Nanobody variants against the lipoprotein PqiC

The target was the intermembrane transport lipoprotein PqiC from Escherichia coli: CSSGEINKNYYQLPVVQSGTQSTASQGNRLLWVEQVTVPDYLAGNGVVYQTSDVKYVIANNNLWASPLDQQLRNTLVANLSTQLPGWVVASQPLGSAQDTLNVTVTEFNGRYDGKVIVSGEWLLNHQGQLIKRPFRLEGVQTQDGYDEMVKVLAGVWSQEAASIAQEIKRLP

The starting nanobody, numbered sequentially along its chain, was: EVQLVESGGGLVQPGGSLRLSCAASGFTISEYDMSWVRQAPGKGLEWIGRIAINGYVLYNPSLKSLVTISRDNSKNTLYLQMNSLRAEDTATYYCARNSDESFGNGGSGLDYWGQGTTVTVSS

Predicted structure:
């Protein structure tokens, strides 16, 4: 009932970790994850949930613990570092000869049909060569609620990080 | 005041069918996701499914072939149709309202519950 107590939940995207990771970040190849951007509806504090084809709820009581764009960049750096042995991956400039990665996220939300959606595009500058790829990935919630939604979103985001790493590994 | 009242439970033979009703008052049922949940004797809660505001129904995959969830907005009433009932379907069946911020599949975040109606499947 209407107590004076407001119960807010704060969410941080978990970083996917391999138990066997022991890389020394002492590679000759440098990647600066310069920016991850989100649209205005994702830039607020609330976790976003799609309730119909065109309607969204931005939660008042289920909030990101820090700005989503910062969480996405930090988790992307962590995931790429694990996936790119021999590279130094960072969220700050590393010097001349670095590659740069910019990601524009357009969707990062749960949906009424039990799915989560992660979509956008990324732009890599590799030694002056520009590589641009769109992405649209889905995950499935097997349990209700924001806890599960955030876990599934993080997993799908990690899958995109792996895809980006595969593209980077193929570069000369 | 938000209230949910289930009805339609009772004794049914194996292989039988039953339709449960959940009458809602104090809110408009079409403005919320609504769920059915059951609890067999001595067991935990098992989420059956959820009808979303736009009418999409998401089911527990293990029960999908046995149940149908619907609603009648003019009667502010949620329904659960169950077919081919087995002894293991013996349980107390609850309807529940999903909170405004608890969307998705599963039973988490249900803010108002009915008192339940008991279904016994026995020969």
């Amino acid at each position: 009932c209407s107590s004076g107590e407001i119960n807010k939940n704060y969410y941080q995207l978990p970083v996917v970790q391999s138990g066997t990771q022991s890389t020394a970040s002492q590679g000759n190849r440098l990647l600066w994850v310069e920016q991850v951007t989100v649209p205005d509806y994702l830039a607020g504090n609330g976790v976003v949930y799609q309730t119909s084809d065109v309607k969204y709820v931005i939660a008042n009581n289920n909030l990101w613990a820090s700005p989503l764009d910062q969480q996405l960049r930090n988790t992307l750096v962590a995931n790429l570092s694990t996936q790119l042995p021999g590279w130094v991956v960072a969220s700050q400039p590393l010097g001349s000869a670095q590659d740069t990665l910019n990601v524009t996220v357009t969707e990062f939300n749960g949906r009424y049909d039990g799915k989560v959606i992660v979509s956008g595009e990324w732009l890599l500058n590799h030694q002056g060569q520009l590589i641009k790829r769109p992405f649209r990935l889905e995950g499935v919630q097997t349990q209700d609620g924001y806890d599960e939604m955030v876990k599934v979103l993080a997993g799908v985001w990690s899958q995109e990080a792996a895809s980006i790493a595969q593209e980077i590994k193929r570069l000369p | 005041e938000v209230q949910l009242v289930e009805s339609g439970g009772g004794l049914v033979q194996p292989g039988g069918s039953l339709r449960l009703s959940c009458a809602a008052s104090g809110f408009t049922i079409s403005e919320y996701d609504m769920s059915w949940v059951r609890q067999a004797p001595g067991k935990g809660l098992e989420w059956i499914g959820r009808i979303a505001i736009n009418g999409y129904v998401l089911y527990n995959p293990s029960l999908k072939s046995l149940v149908t969830i619907s609603r009648d907005n003019s009667k502010n009433t949620l329904y659960l149709q169950m077919n081919s009932l087995r002894a293991e379907d013996t349980a107390t069946y609850y309807c529940a309202r999903n909170s405004d911020e608890s969307f998705g599949n599963g039973g988490s975040g249900l803010d108002y519950w009915g008192q339940g109606t008991t279904v016994t499947v026995s020969s």

All structures and outcomes here were predicted rather than measured, so experiments might tell a different story.

The first mutant was G107L, at a CDR3 glycine that only grazed target D144. It ranked higher than the start and became the incumbent. The leucine's backbone hydrogen-bonded to D144, while binder F103 left target T51 for G145 and Y146. With no packing seen for the new side chain, the benefit may have come from shaping the loop.

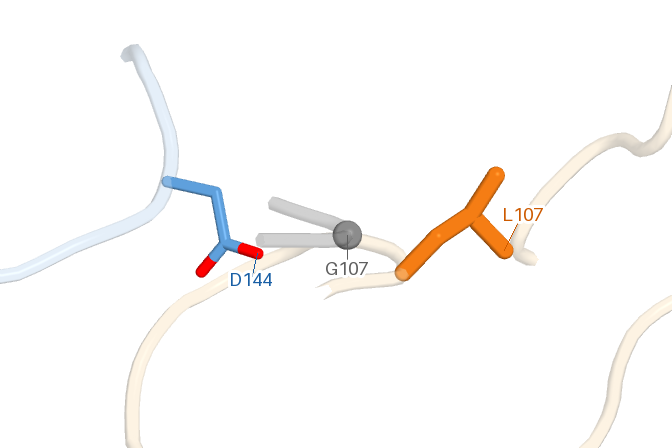
G107L beside target D144, with the old side chain gray, the new one orange and target residues blue. Each close-up shows one of several predicted models, with close polar atoms joined by dashes; the text counts only contacts that most of the models share.

G104N replaced another CDR3 glycine, which lightly touched target Y49 and D144. The mutant was inferior by the score. Asparagine only brushed D144, and binder N105 lost its hydrogen bond to the backbone of target Q141. This turn may need glycine's small size or flexibility.

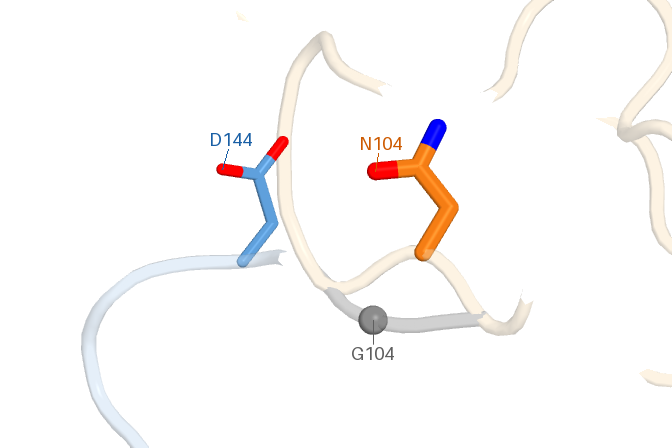
G104N with target D144.

D100P changed a CDR3 aspartate that had no lasting contact with the target. It ranked slightly higher and was carried forward. Proline made only a glancing contact with target V57, so the small gain perhaps reflected a stiffer loop.

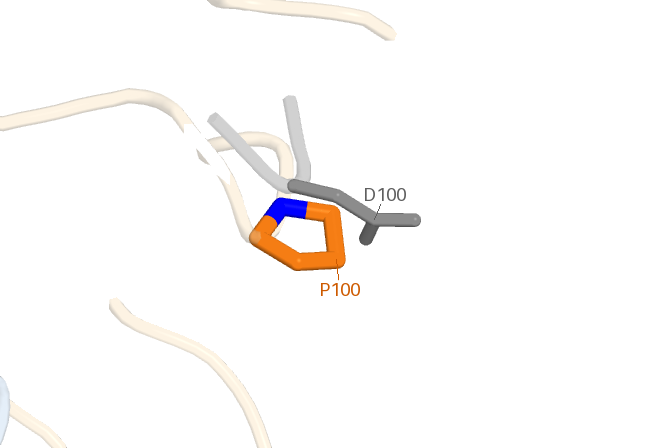
D100P, with no target residue near enough to draw.

In CDR2, R50L replaced an arginine that just reached target Y49 in the incumbent. By the model, this mutant was far less likely to bind, and it could not be placed reliably. So faint a contact does not explain the loss, although in the starting design the arginine had hydrogen-bonded to the backbone of target Y112.

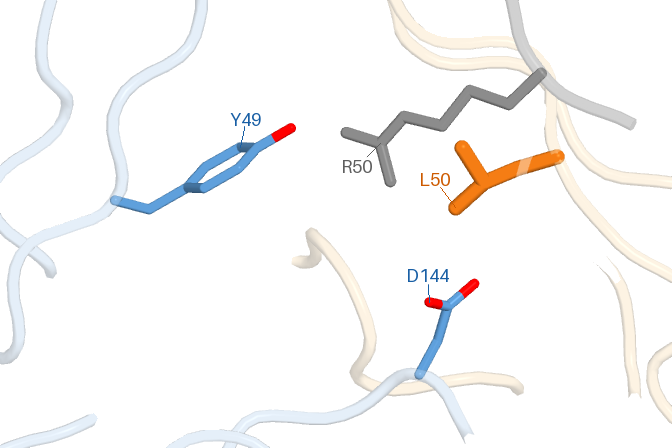
R50L with target Y49 and D144.

E101I altered a CDR3 glutamate that lay against target A59, N60 and N61, hydrogen-bonding to the latter two and, through its own backbone, to target Y146. The mutant ranked far lower. No convincing binding mode emerged, plausibly because a hydrocarbon side chain cannot accept hydrogen bonds from that target loop.

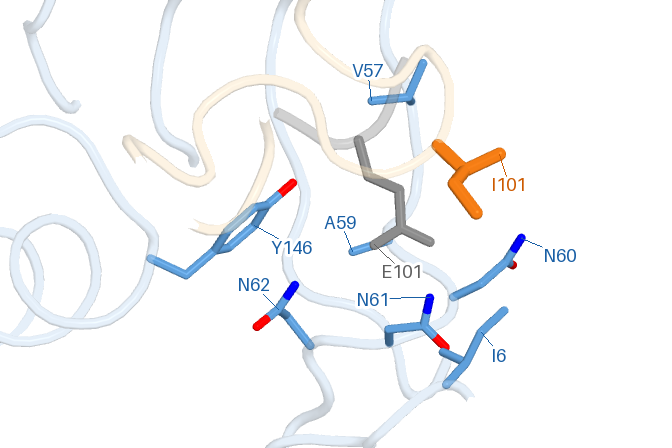
E101I among target residues including A59, N60, N61 and Y146.

S108K replaced a CDR3 serine that bonded to target D144 through both backbone and side chain. The ranking hardly moved, and serine stayed. Lysine kept the backbone bond and rested against D144, while binder F103 traded several packing partners. A positive charge beside this aspartate apparently offered no net advantage.

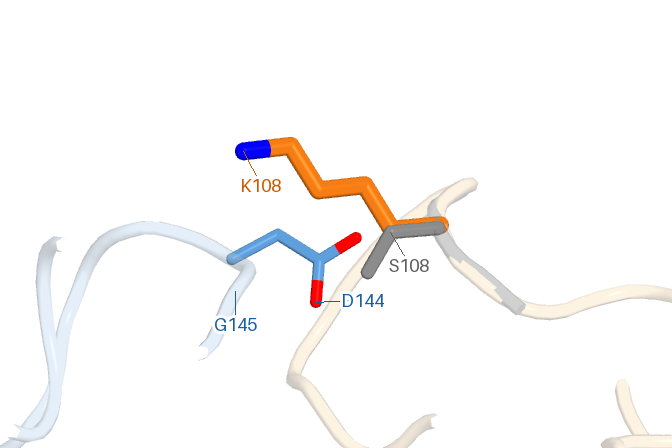
S108K with target D144 and G145.

F103K put lysine in place of the CDR3 ring that nestled among target Y49, Q141, G145, Y146 and M149. It was far inferior by the score, with no dependable pose. This largely aromatic and nonpolar patch probably could not accommodate a buried charge.

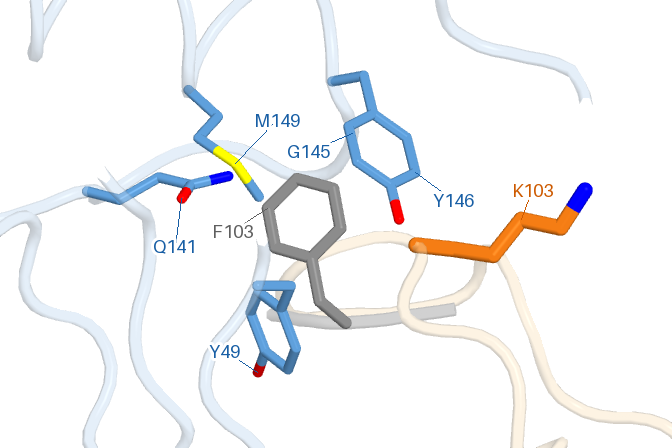
F103K with target Y49, Q141, G145, Y146 and M149.

E101F returned to the glutamate that held target residues A59 to N61. This mutant ranked lower. The nanobody shifted, leaving phenylalanine with just a main-chain hydrogen bond to the backbone of target N60, and binder F103 lost target Q141 and Y146. Aromatic bulk seemed a poor substitute for the carboxylate's hydrogen bonds.

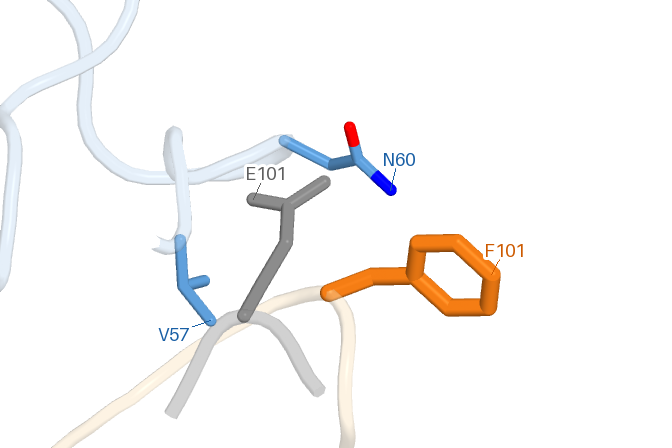
E101F with target V57 and N60, the old binder laid onto the new pose.

E101T placed a small polar residue at the same position, where glutamate bonded to target N60 and N61. The model judged it far less likely to bind and found no trustworthy pose. Together, the three substitutions suggested that glutamate's reach and hydrogen-bond acceptors both mattered.

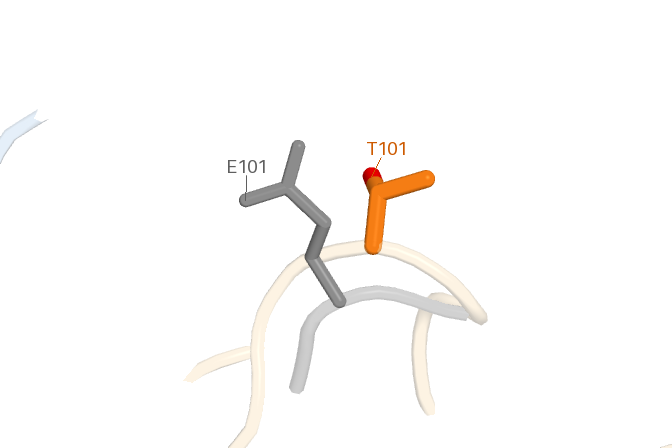
E101T, with the old binder laid onto the new pose and no target residue near enough to draw.

N105L changed a CDR3 asparagine whose side chain bonded to the backbones of target Q141 and D144. It ranked about level with the incumbent and was not kept. Leucine leaned on target T142 and retained a main-chain bond to D144, so packing may have offset the lost polar contacts.

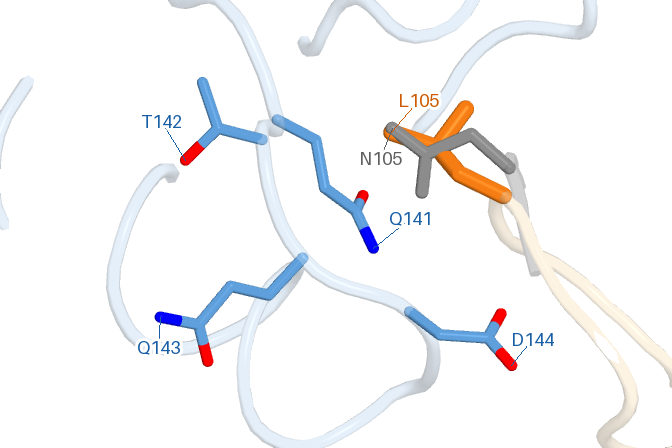
N105L with target Q141, T142, Q143 and D144.

Y112F concerned the nanobody's own Y112, a CDR3 residue without a steady partner on the target. The mutant was equivalent by the score, and tyrosine remained. Phenylalanine just brushed target S2, which suggested a peripheral position where the hydroxyl mattered little.

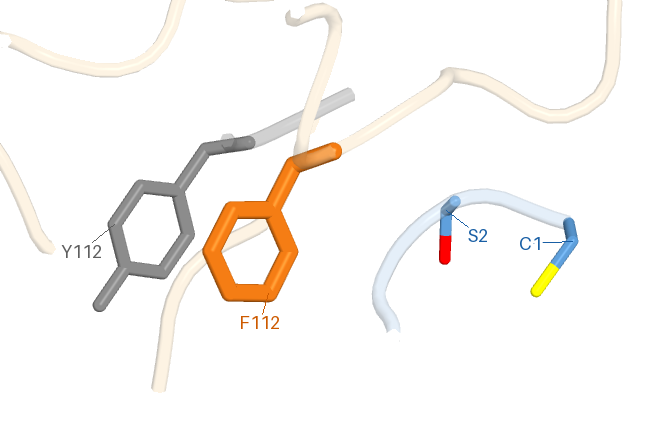
Binder mutation Y112F with target C1 and S2.

R50N exchanged the CDR2 arginine, with its faint contact to target Y49, for a short amide. It ranked far lower, and the complex could not be modelled with confidence. Since neither leucine nor asparagine served, arginine's length or charge was probably important.

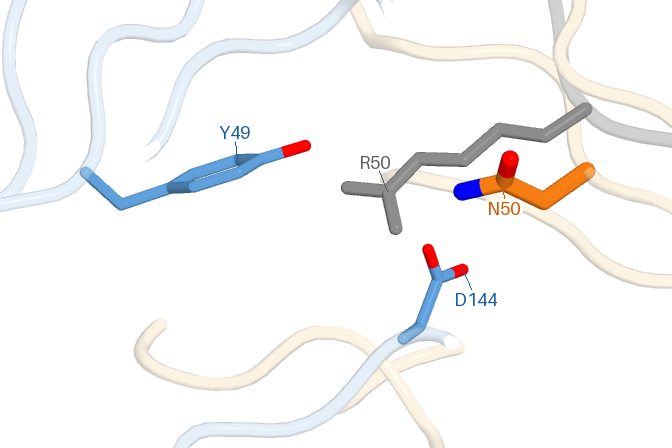
R50N with target Y49 and D144.

N105T again removed the amide that bonded to the backbones of target Q141 and D144. By the model, the mutant was less likely to bind. Threonine kept only the main-chain bond to D144, and neighbouring binder G106 lost its own. Unlike leucine, it apparently supplied no packing in compensation.

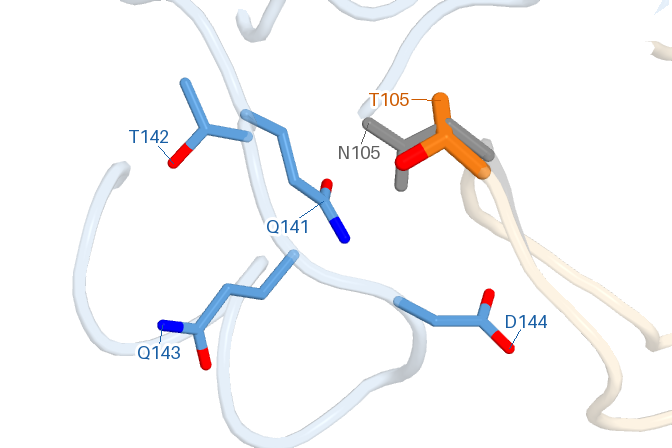
N105T with target Q141, T142, Q143 and D144.

G106Y added a ring to a CDR3 glycine whose backbone bonded to target D144. The ranking was essentially unchanged, so the incumbent stood. Tyrosine kept that bond, lay against target Q141 and D144, and bonded to the Q141 backbone. However, the pose moved and binder E101 lost its bond to target Y146, perhaps cancelling the gains.

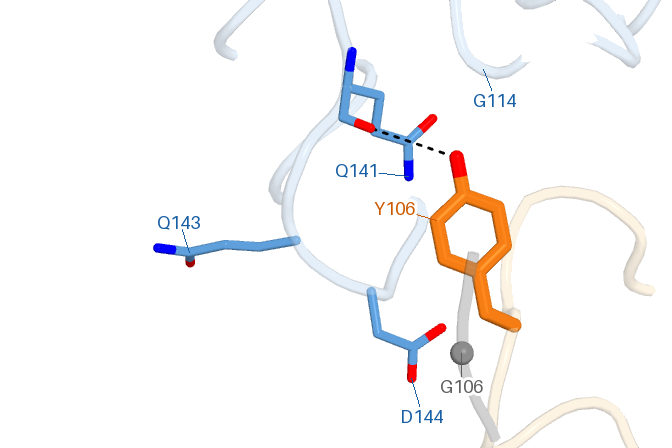
G106Y with target G114, Q141, Q143 and D144.

L107H replaced the CDR3 leucine, which met target D144 through its backbone. This mutant was far inferior by the score. Histidine found no stable contact, the nanobody shifted, and binder E101 lost contacts with target N60 and Y146, although binder R50 gained a salt bridge to D144. Simply replacing glycine was thus not enough, and leucine's shape or nonpolar character may have supported the loop.

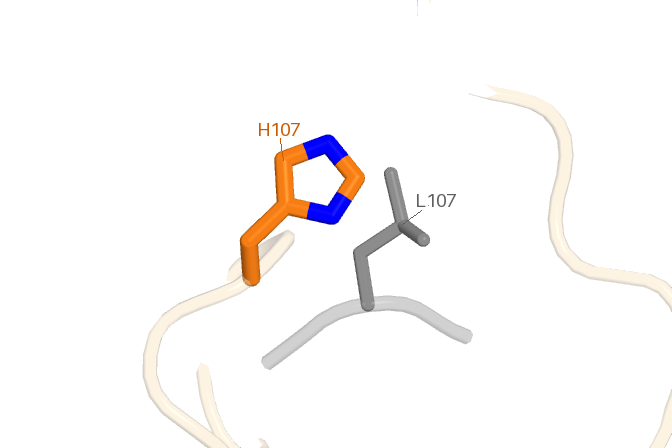
L107H, with the old binder laid onto the new pose and no target residue near enough to draw.

F103P substituted proline for the ring seated against target Y49, Q141, G145, Y146 and M149. It ranked higher and became the incumbent. Proline still packed against Y49, Y146 and M149, and its backbone hydrogen-bonded to Y49, while binder N105 gained a bond to the backbone of target G145. Unlike lysine, proline kept the contact nonpolar, and it probably also steadied the turn.

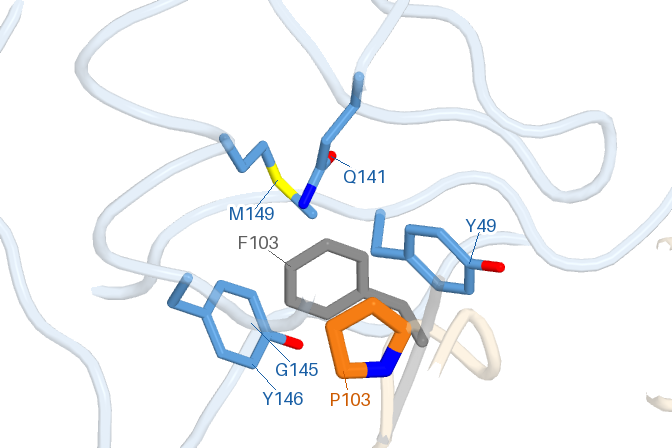
F103P with target Y49, Q141, G145, Y146 and M149.

N105L was then tested in this background, where the asparagine bonded to the backbone of target G145. By the model, it was about as likely to bind as the incumbent, and it was not adopted. Leucine lay against target Q141 and D144, and binder N54 gained hydrogen bonds, but binder P103 lost target Y146 and M149. These changes may have balanced out.

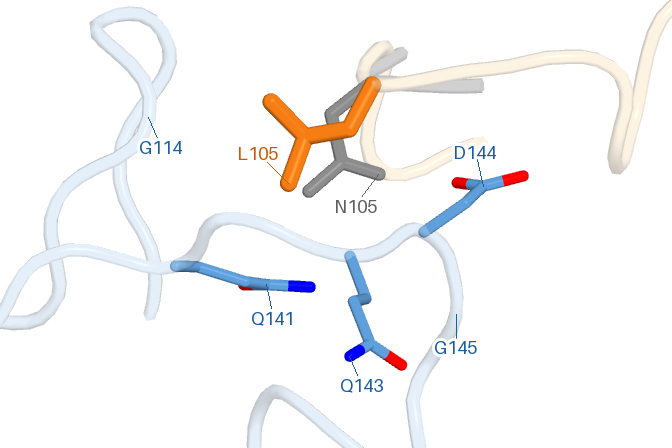
N105L with target G114, Q141, Q143, D144 and G145.

The best design was D100P/F103P/G107L, which ranked far higher than the start, with moderate confidence in its predicted interface. Its sequence was: EVQLVESGGGLVQPGGSLRLSCAASGFTISEYDMSWVRQAPGKGLEWIGRIAINGYVLYNPSLKSLVTISRDNSKNTLYLQMNSLRAEDTATYYCARNSPESPGNGLSGLDYWGQGTTVTVSS

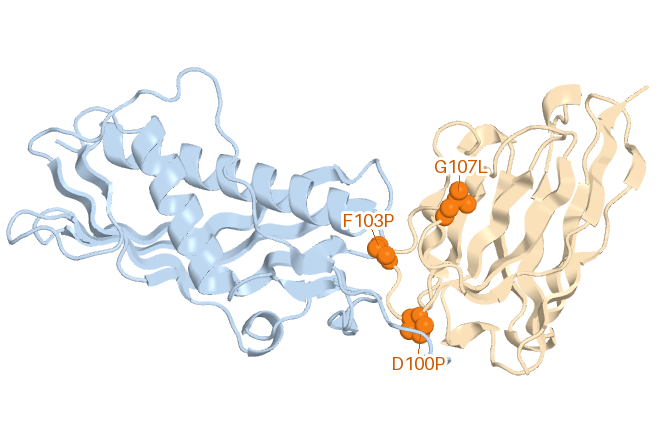
The final complex, with the target pale blue, the nanobody pale orange and the side chains of D100P/F103P/G107L as orange spheres.

The predictions favored a binder that engaged PqiC mainly through CDR3. They preferred glutamate at binder position 101, hydrogen-bonding to the backbones of target N60 and N61, and a nonpolar residue at 103, proline above phenylalanine, against target Y49, Y146 and M149. The backbone of binder residues 106 to 108 gripped target D144, and the preferences for leucine at 107, glycine at 104 and, slightly, proline at 100 probably reflected loop shape. In CDR2 they favored arginine at 50, which bonded to the backbone of target Y112 in the best design. Binder N54, Y56 and L58 covered target Y112, D113 and G114 but were never varied.

The substitutions to avoid, by the model, were those that removed binder R50 or E101, or introduced lysine at 103, asparagine at 104, threonine at 105 or histidine at 107. Leucine at 105, tyrosine at 106, lysine at 108 and phenylalanine at binder position 112 were tolerated but brought no predicted gain.